Side-chain replacements in a minibinder against a fungal BolA-like protein

The target is a BolA-like protein from Agaricomycetes. Its site consists of a helical stretch, a short loop and the strand that follows, and the binder, 69 residues long, faces it mainly with its second and third helices.

Target sequence: MSAQSPPTSSSSEGPVAKSIKEKLTSLLRPSELTVTNDSWQHRHHAAMRAQGGGNGETHFTVQVVSEEFKGKTTMQRHRMIYSALSDEMSAGLHALSLKTKTSEELRKAEEGRTQS

Starting binder: MSEKERKYKREYKELKKLIKEIAPKISEKELKELEEDMKEFMKILKRIPLENLDYYFNEIKKLIREVAQ

Predicted complex (target, then binder):
């Protein structure tokens, strides 16, 4: 027992998620940024338990909408982000899934999703 | 040489092979940028634990194939 207050907002994000948000906001000044901790989906995998941290911040999906991506390939977009997050990756992020879009690309994806 | 270093070198060789496969489909400028981006990825991946390298190398292979689109 160590909790003294309701686990509302402070229990939903750890320090890795906060660091990712701060670094990507500074790098990309995005119009949308979502950092989702997916680690709970992988608790059954033995390799996940062997990871250095081993607790709750090993798998993330990052959705980011930024006009800085205009004219850049997905590879260039990944390089920008991996470079900015290299400390987190070296500390043991098992997976970092990136979904990078401009505002226009986001609109096209939403139209396709609702129609098929 | 450690197991991690052997895997790292093997995967790097595979990435270079993949770049050779797409090189005829892209401009010399695009190829140069791709090779520079790959070198930067490799610097980042050098610090990644062995058990996580497969994920990141697979992502980079997908990215290289997309450059030829």
């Amino acid at each position: 027992m160590s909790a003294q207050s309701p686990p509302t907002s402070s229990s939903s994000e750890g320090p890795v998620a906060k660091s990712i948000k701060e670094k990507l906001t500074s790098l990309l000044r995005p119009s949308e940024l979502t950092v989702t901790n997916d680690s709970w989906q992988h608790r059954h995998h033995a390799a996940m338990r062997a990871q250095g941290g081993g607790n709750g911040e090993t798998h993330f999906t990052v959705q980011v909408v930024s006009e800085e991506f205009k004219g850049k390939t997905t590879m260039q977009r990944h390089r920008m982000i991996y470079s900015a997050l290299s400390d987190e990756m070296s500390a043991g992020l098992h997976a970092l899934s990136l979904k990078t879009k401009t505002s226009e690309e986001l609109r096209k994806a939403e139209e396709g999703r609702t129609q098929s | 040489m450690s197991e991690k270093e052997r895997k790292y070198k093997r995967e790097y060789k595979e990435l270079k092979k993949l770049i050779k496969e797409i090189a005829p489909k892209i401009s010399e400028k695009e190829l140069k940028e791709l090779e520079e981006d790959m070198k930067e990825f490799m610097k980042i991946l050098k610090r990644i634990p062995l058990e996580n390298l497969d994920y990141y190398f697979n992502e980079i292979k997908k990215l290289i194939r997309e450059v030829a689109q």

Nothing here is measured in a lab: the structures are predicted, and each effect reflects a model's assessment of the interface. Each trial is compared with the template, the best design so far. Replacements are always in the binder and come in pairs, so neither can be credited alone.

Trial 1. E to A at position 40, with L to Y at position 63. E40 lies against target R79, and L63 against target T74, M75 and H78. The pair is computed to be unfavorable. Both new residues keep those neighbors, and Y63 adds a hydrogen bond to H78, but binder N52 loses its bond to the target's G92 backbone. The ring may be too bulky here.

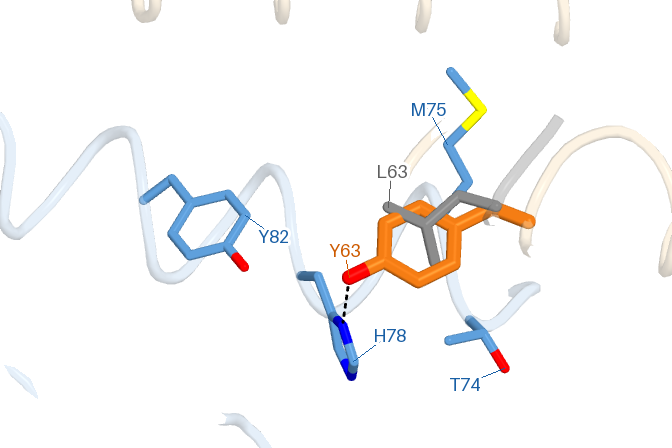
L to Y at position 63 beside target T74, M75, H78 and Y82, with the old side chain gray, the new one orange and target residues blue. These views use one predicted model apiece and draw its polar contacts as dashes; only those that persist from model to model count as bonds in the text.

Trial 2. Y to L at position 56, with V to E at position 67. Y56 rests on target Y82 and M89 and hydrogen-bonds to the L93 backbone, while V67 has no lasting contact. The design comes out behind in the prediction. E67 reaches target T73. L56 keeps the packing, but without a hydroxyl it loses the backbone bond, a plausible cost.

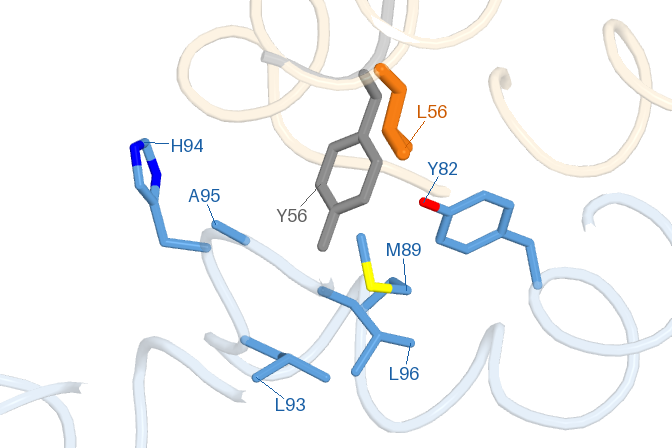
Y to L at position 56, with target Y82, M89 and L93 through L96.

Trial 3. L to F at position 34, with I to L at position 48. L34 touches target M75, and I48, in a loop, touches target M89. The prediction is essentially unchanged, so the template stays. F34 still meets M75, and L48 meets S90 as well as M89. These nonpolar substitutes apparently do much the same job.

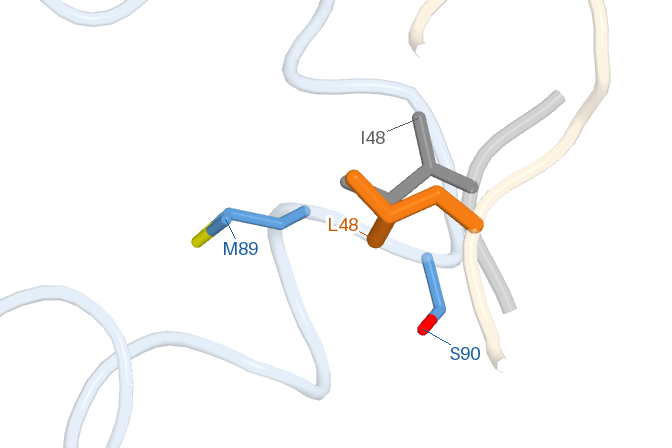
I to L at position 48, with target M89 and S90.

Trial 4. N to H at position 52, with Y to S at position 55. N52 hydrogen-bonds to target H94 and the G92 backbone. Y55 lies along target A95 and L96, bonding to the L96 backbone. The computed result is a draw, and the template is retained. H52 still bonds to H94, S55 bonds to that residue's backbone, and binder E59 gains a bond to target H78. These polar contacts may offset the lost ring.

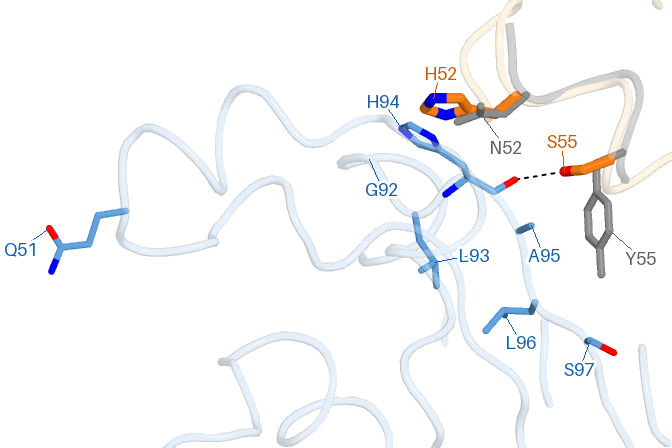
N to H at position 52 and Y to S at position 55, with target Q51 and G92 through S97.

Trial 5. E to L at position 51, with Y to I at position 56. E51 only grazes target H94, whereas Y56 engages target Y82, M89 and the L93 backbone. This is a predicted loss. L51 remains peripheral, and I56 keeps only M89. Binder N52 also loses its hydrogen bonds, and binder D37 its salt bridge to target R79, suggesting that a smaller residue at 56 unsettles the wider interface.

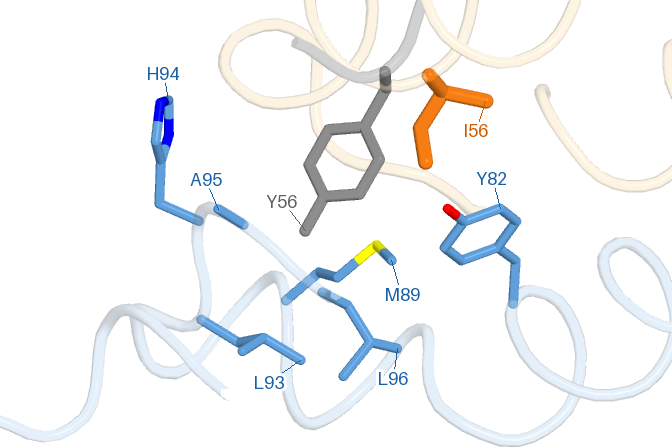
Y to I at position 56, with target Y82, M89 and L93 through L96.

Trial 6. D to E at position 37, with I to E at position 48. D37 touches target M75 and forms a salt bridge with R79, and I48 sits against target M89. The prediction puts the variant behind. The binder shifts: E37 moves toward target T73 and T74, E48 now pairs with R79, and binder F41 loses target H78. A charge in place of a nonpolar contact may pull the binder out of register.

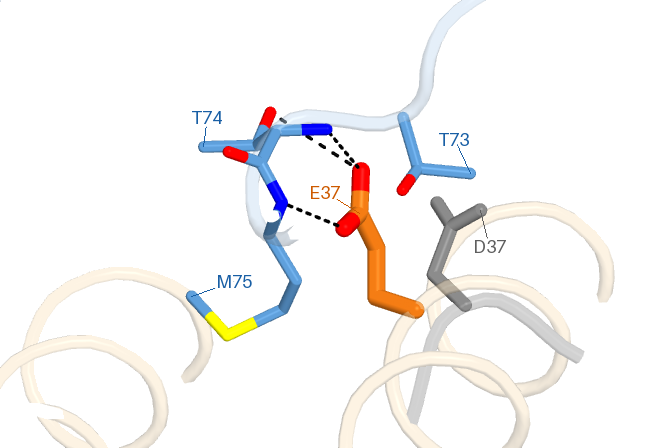
D to E at position 37, with target T73, T74 and M75 and the old binder overlaid on the new pose.

Trial 7. R to D at position 47, with L to Q at position 63. R47 leans on target S90, and L63 covers target T74, M75 and H78. Together they are computed to be unfavorable. D47 bonds to S90 through its backbone, and Q63 bonds to H78 but leaves T74 and M75. A polar bond seems a poor trade for leucine's packing, and D47 may also be repelled by nearby target D87.

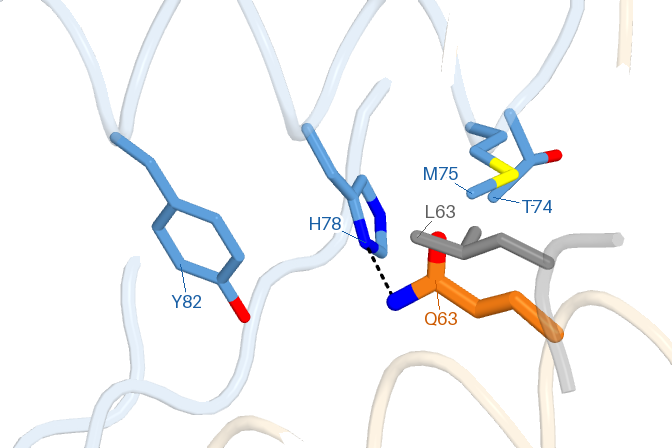
L to Q at position 63, with target T74, M75, H78 and Y82.

Trial 8. N to L at position 52, with L to P at position 63. N52 bonds to target G92 and H94, and L63 contacts target T74, M75 and H78. A large predicted loss follows. L52 touches the same residues without hydrogen bonds, and P63 no longer reaches H78. Proline lacks the backbone NH that a helix relies on, so it probably distorts the third helix too.

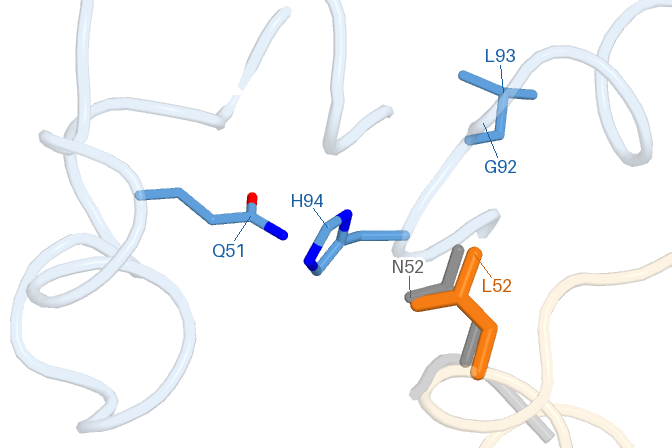
N to L at position 52, with target Q51, G92, L93 and H94.

Trial 9. E to D at position 40, with E to S at position 59. E40 rests against target R79, and E59 brushes target H78 and Y82. The pair comes out behind in the prediction. D40 gains a salt bridge to R79, but S59 has no stable contact, binder D37 loses target M75, and binder N52 loses its G92 bond. The new charge pair may not repay those losses, and both new residues are weaker helix formers than glutamate.

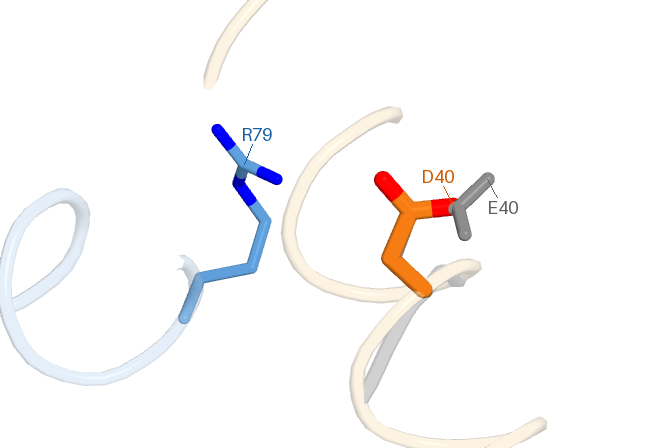
E to D at position 40, with target R79.

Trial 10. E to V at position 40, with E to T at position 59. The old glutamates lie by target R79 and, loosely, by H78 and Y82, respectively. This is a predicted gain, and the variant becomes the template. V40 and T59 keep the same neighbors, so their contacts do not explain it. Perhaps valine suits the hydrocarbon stem of R79, or shedding charges that form no salt bridge makes the face easier to bury.

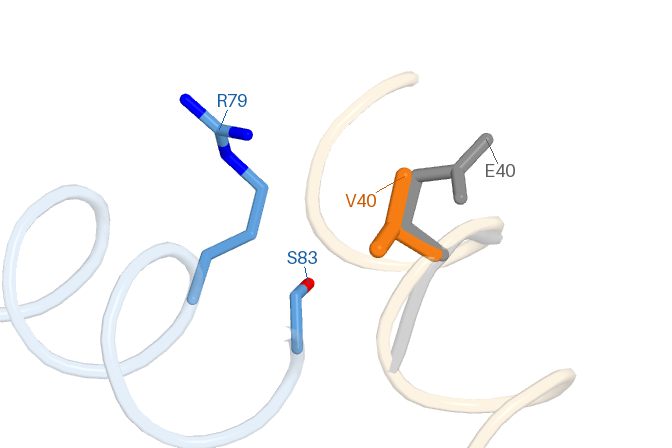
E to V at position 40, with target R79 and S83.

Trial 11. I to Y at position 44, with N to Q at position 52. In the new template, I44 nestles among target Y82, S83, S86 and M89, and N52 touches target H94. The combination is computed to be strongly unfavorable. The model cannot place the binder reliably, so there are no new contacts to interpret. Tyrosine may simply be too large for the space isoleucine fills.

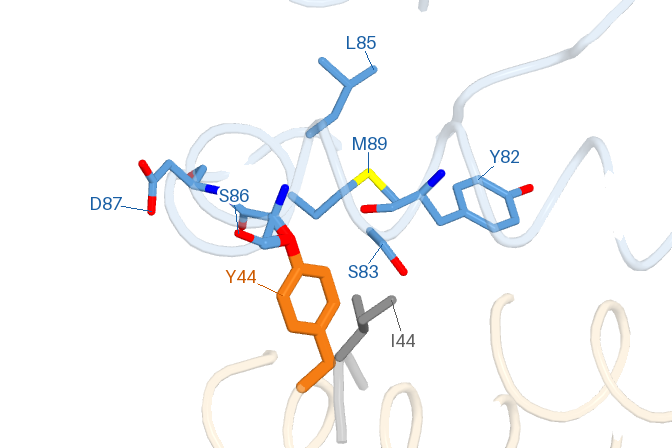
I to Y at position 44, with target Y82, S83, L85, S86, D87 and M89.

Trial 12. R to Y at position 47, with Y to F at position 56. R47 now bonds to target S86 and S90 and forms a salt bridge with D87. Y56 contacts target Y82, M89 and H94 and bonds to the L93 backbone. The outcome is a predicted loss. Y47 merely skims S90, while F56 keeps Y82 and M89 but loses H94 and the backbone bond. The missing polar links at either position could be responsible.

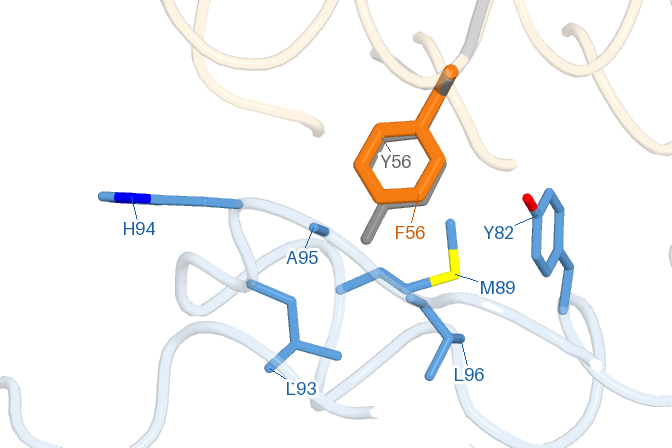
Y to F at position 56, with target Y82, M89 and L93 through L96.

Trial 13. D to E at position 37, with Y to V at position 56. D37 meets target M75 and R79, and Y56 spans from target Y82 and M89 to L93 and H94. The design falls far behind in the prediction. E37 keeps the R79 salt bridge and swaps M75 for Q76, while V56 touches only Y82. Valine is probably too short to link the target's helix and loop.

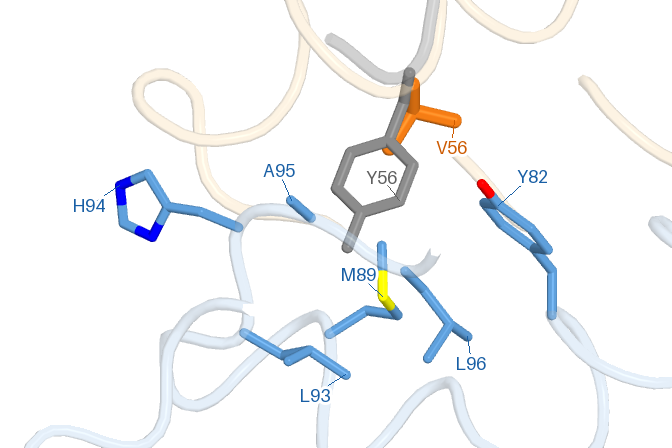
Y to V at position 56, with target Y82, M89 and L93 through L96.

Trial 14. D to L at position 37, with I to V at position 48. D37 touches target M75 and pairs with R79, and I48 touches target M89. The predicted loss is large. Both new residues keep their neighbors, but the salt bridge goes, and binder F41 loses target M75, H78 and R79. The bulkier leucine may disturb the seating of that ring one helical turn away.

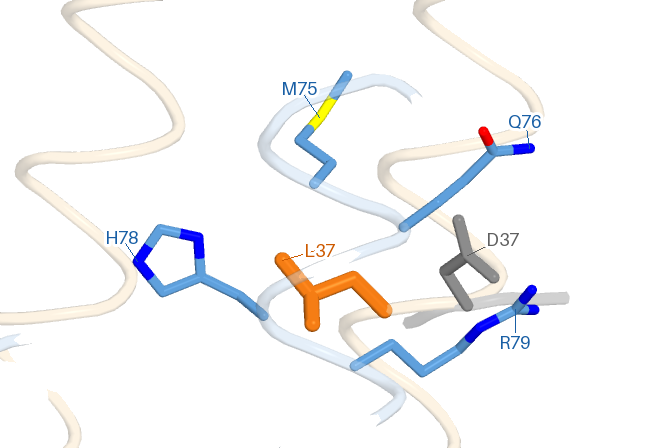
D to L at position 37, with target M75, Q76, H78 and R79.

Trial 15. F to Y at position 41, with I to M at position 48. F41 sits among target M75, H78, R79 and Y82, and I48 against target M89. These replacements are computed to be highly unfavorable. All those contacts persist, and Y41 even bonds to the target backbone at M75 and R79, so the contacts offer no clear explanation. Burying a hydroxyl there may cost more than it returns.

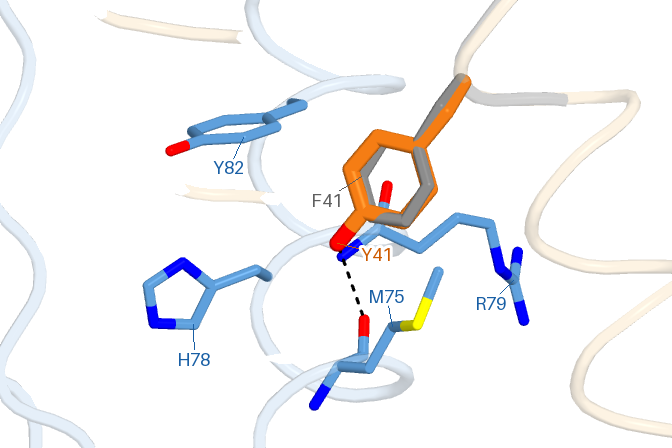
F to Y at position 41, with target M75, H78, R79 and Y82.

Trial 16. D to A at position 37, with F to L at position 41. D37 contacts target M75 and forms the R79 salt bridge, and F41 contacts target M75, H78, R79 and Y82. The variant comes out level in the prediction and is not carried forward. A37 keeps only R79, L41 keeps R79 and Y82, and binder N52 gains a bond to the target's L93 backbone. Neither salt bridge nor ring appears essential, so crowding may better explain the earlier losses here.

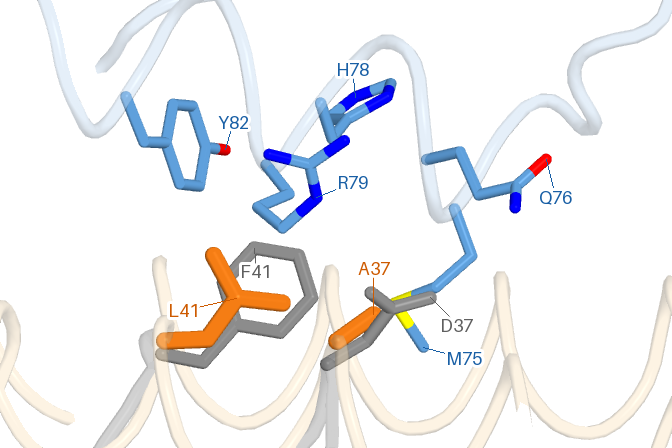
F to L at position 41 and D to A at position 37, with target M75, Q76, H78, R79 and Y82.

Trial 17. Y to D at position 55, with L to Y at position 63. Y55 lies on target A95 and L96 and bonds to the L96 and S97 backbone. L63 covers target T74, M75 and H78. The prediction puts this pair far behind, with no trustworthy binding arrangement. Since serine was tolerated at 55 in trial 4, a charge against the strand, bulk at 63, or both seem likelier causes than the missing ring alone.

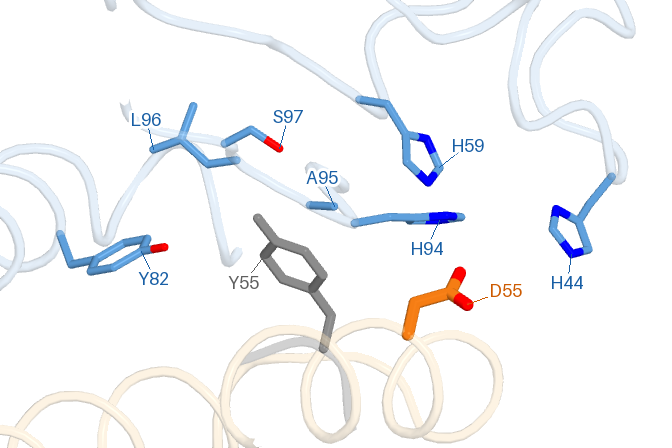
Y to D at position 55, with target H44, H59, Y82 and H94 through S97.

Trial 18. L to V at position 34, with L to F at position 45. L34 touches target M75, and L45 makes no consistent target contact. The pair is computed to be favorable and becomes the template. V34 keeps M75, while F45 reaches target Y82. The added aromatic packing is a likely reason, though the valine may contribute.

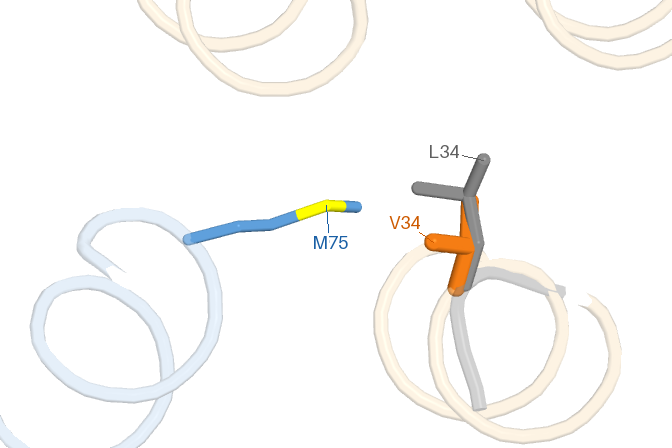
L to V at position 34, with target M75.

The best design overall is that of trial 18, which carries V34, V40, F45 and T59. It comes out far ahead of the starting binder in the prediction, with a confidently modelled interface.

Final binder: MSEKERKYKREYKELKKLIKEIAPKISEKELKEVEEDMKVFMKIFKRIPLENLDYYFNTIKKLIREVAQ

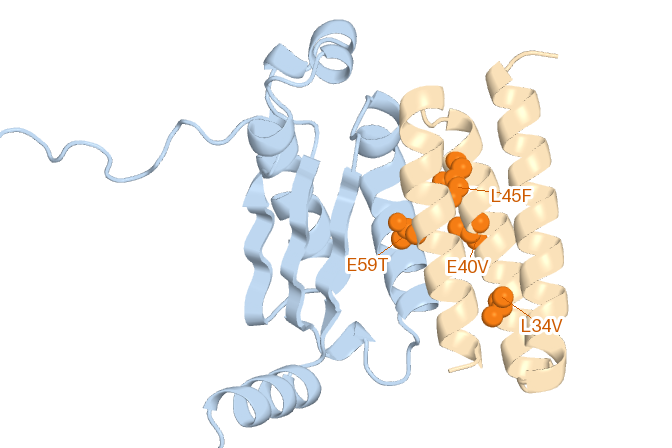
The final complex, with the target pale blue, the binder pale orange and side chains that differ from the start as orange spheres.

The predictions favor a well-fitted nonpolar face against target M75, H78, R79, Y82 and M89. On the binder, that means a hydrophobic residue at 34, valine at 40, phenylalanine or leucine at 41 (leucine was tried only with A37), isoleucine at 44, phenylalanine at 45, isoleucine or leucine at 48, and leucine at 63. Binder I64 and V67 complete the cover over M75.

Toward the target's loop and strand, they favor side chains that can hydrogen-bond. Tyrosine at binder position 56 both packs and bonds to the L93 backbone, and every pair that removes it is a predicted loss. They also favor arginine at 47 for target D87 and S90, asparagine or histidine at 52 for H94, tyrosine or serine at 55, and threonine at 59. Position 37 appears to need a small residue more than a charged one.

With the caveat that every replacement had a partner, the predictions argue against extra bulk at 37, 44 or 63, a hydroxyl at 41, acidic residues at 47, 48 or 55, and proline in the third helix. They also show that a new hydrogen bond or salt bridge does not by itself make a better modelled interface.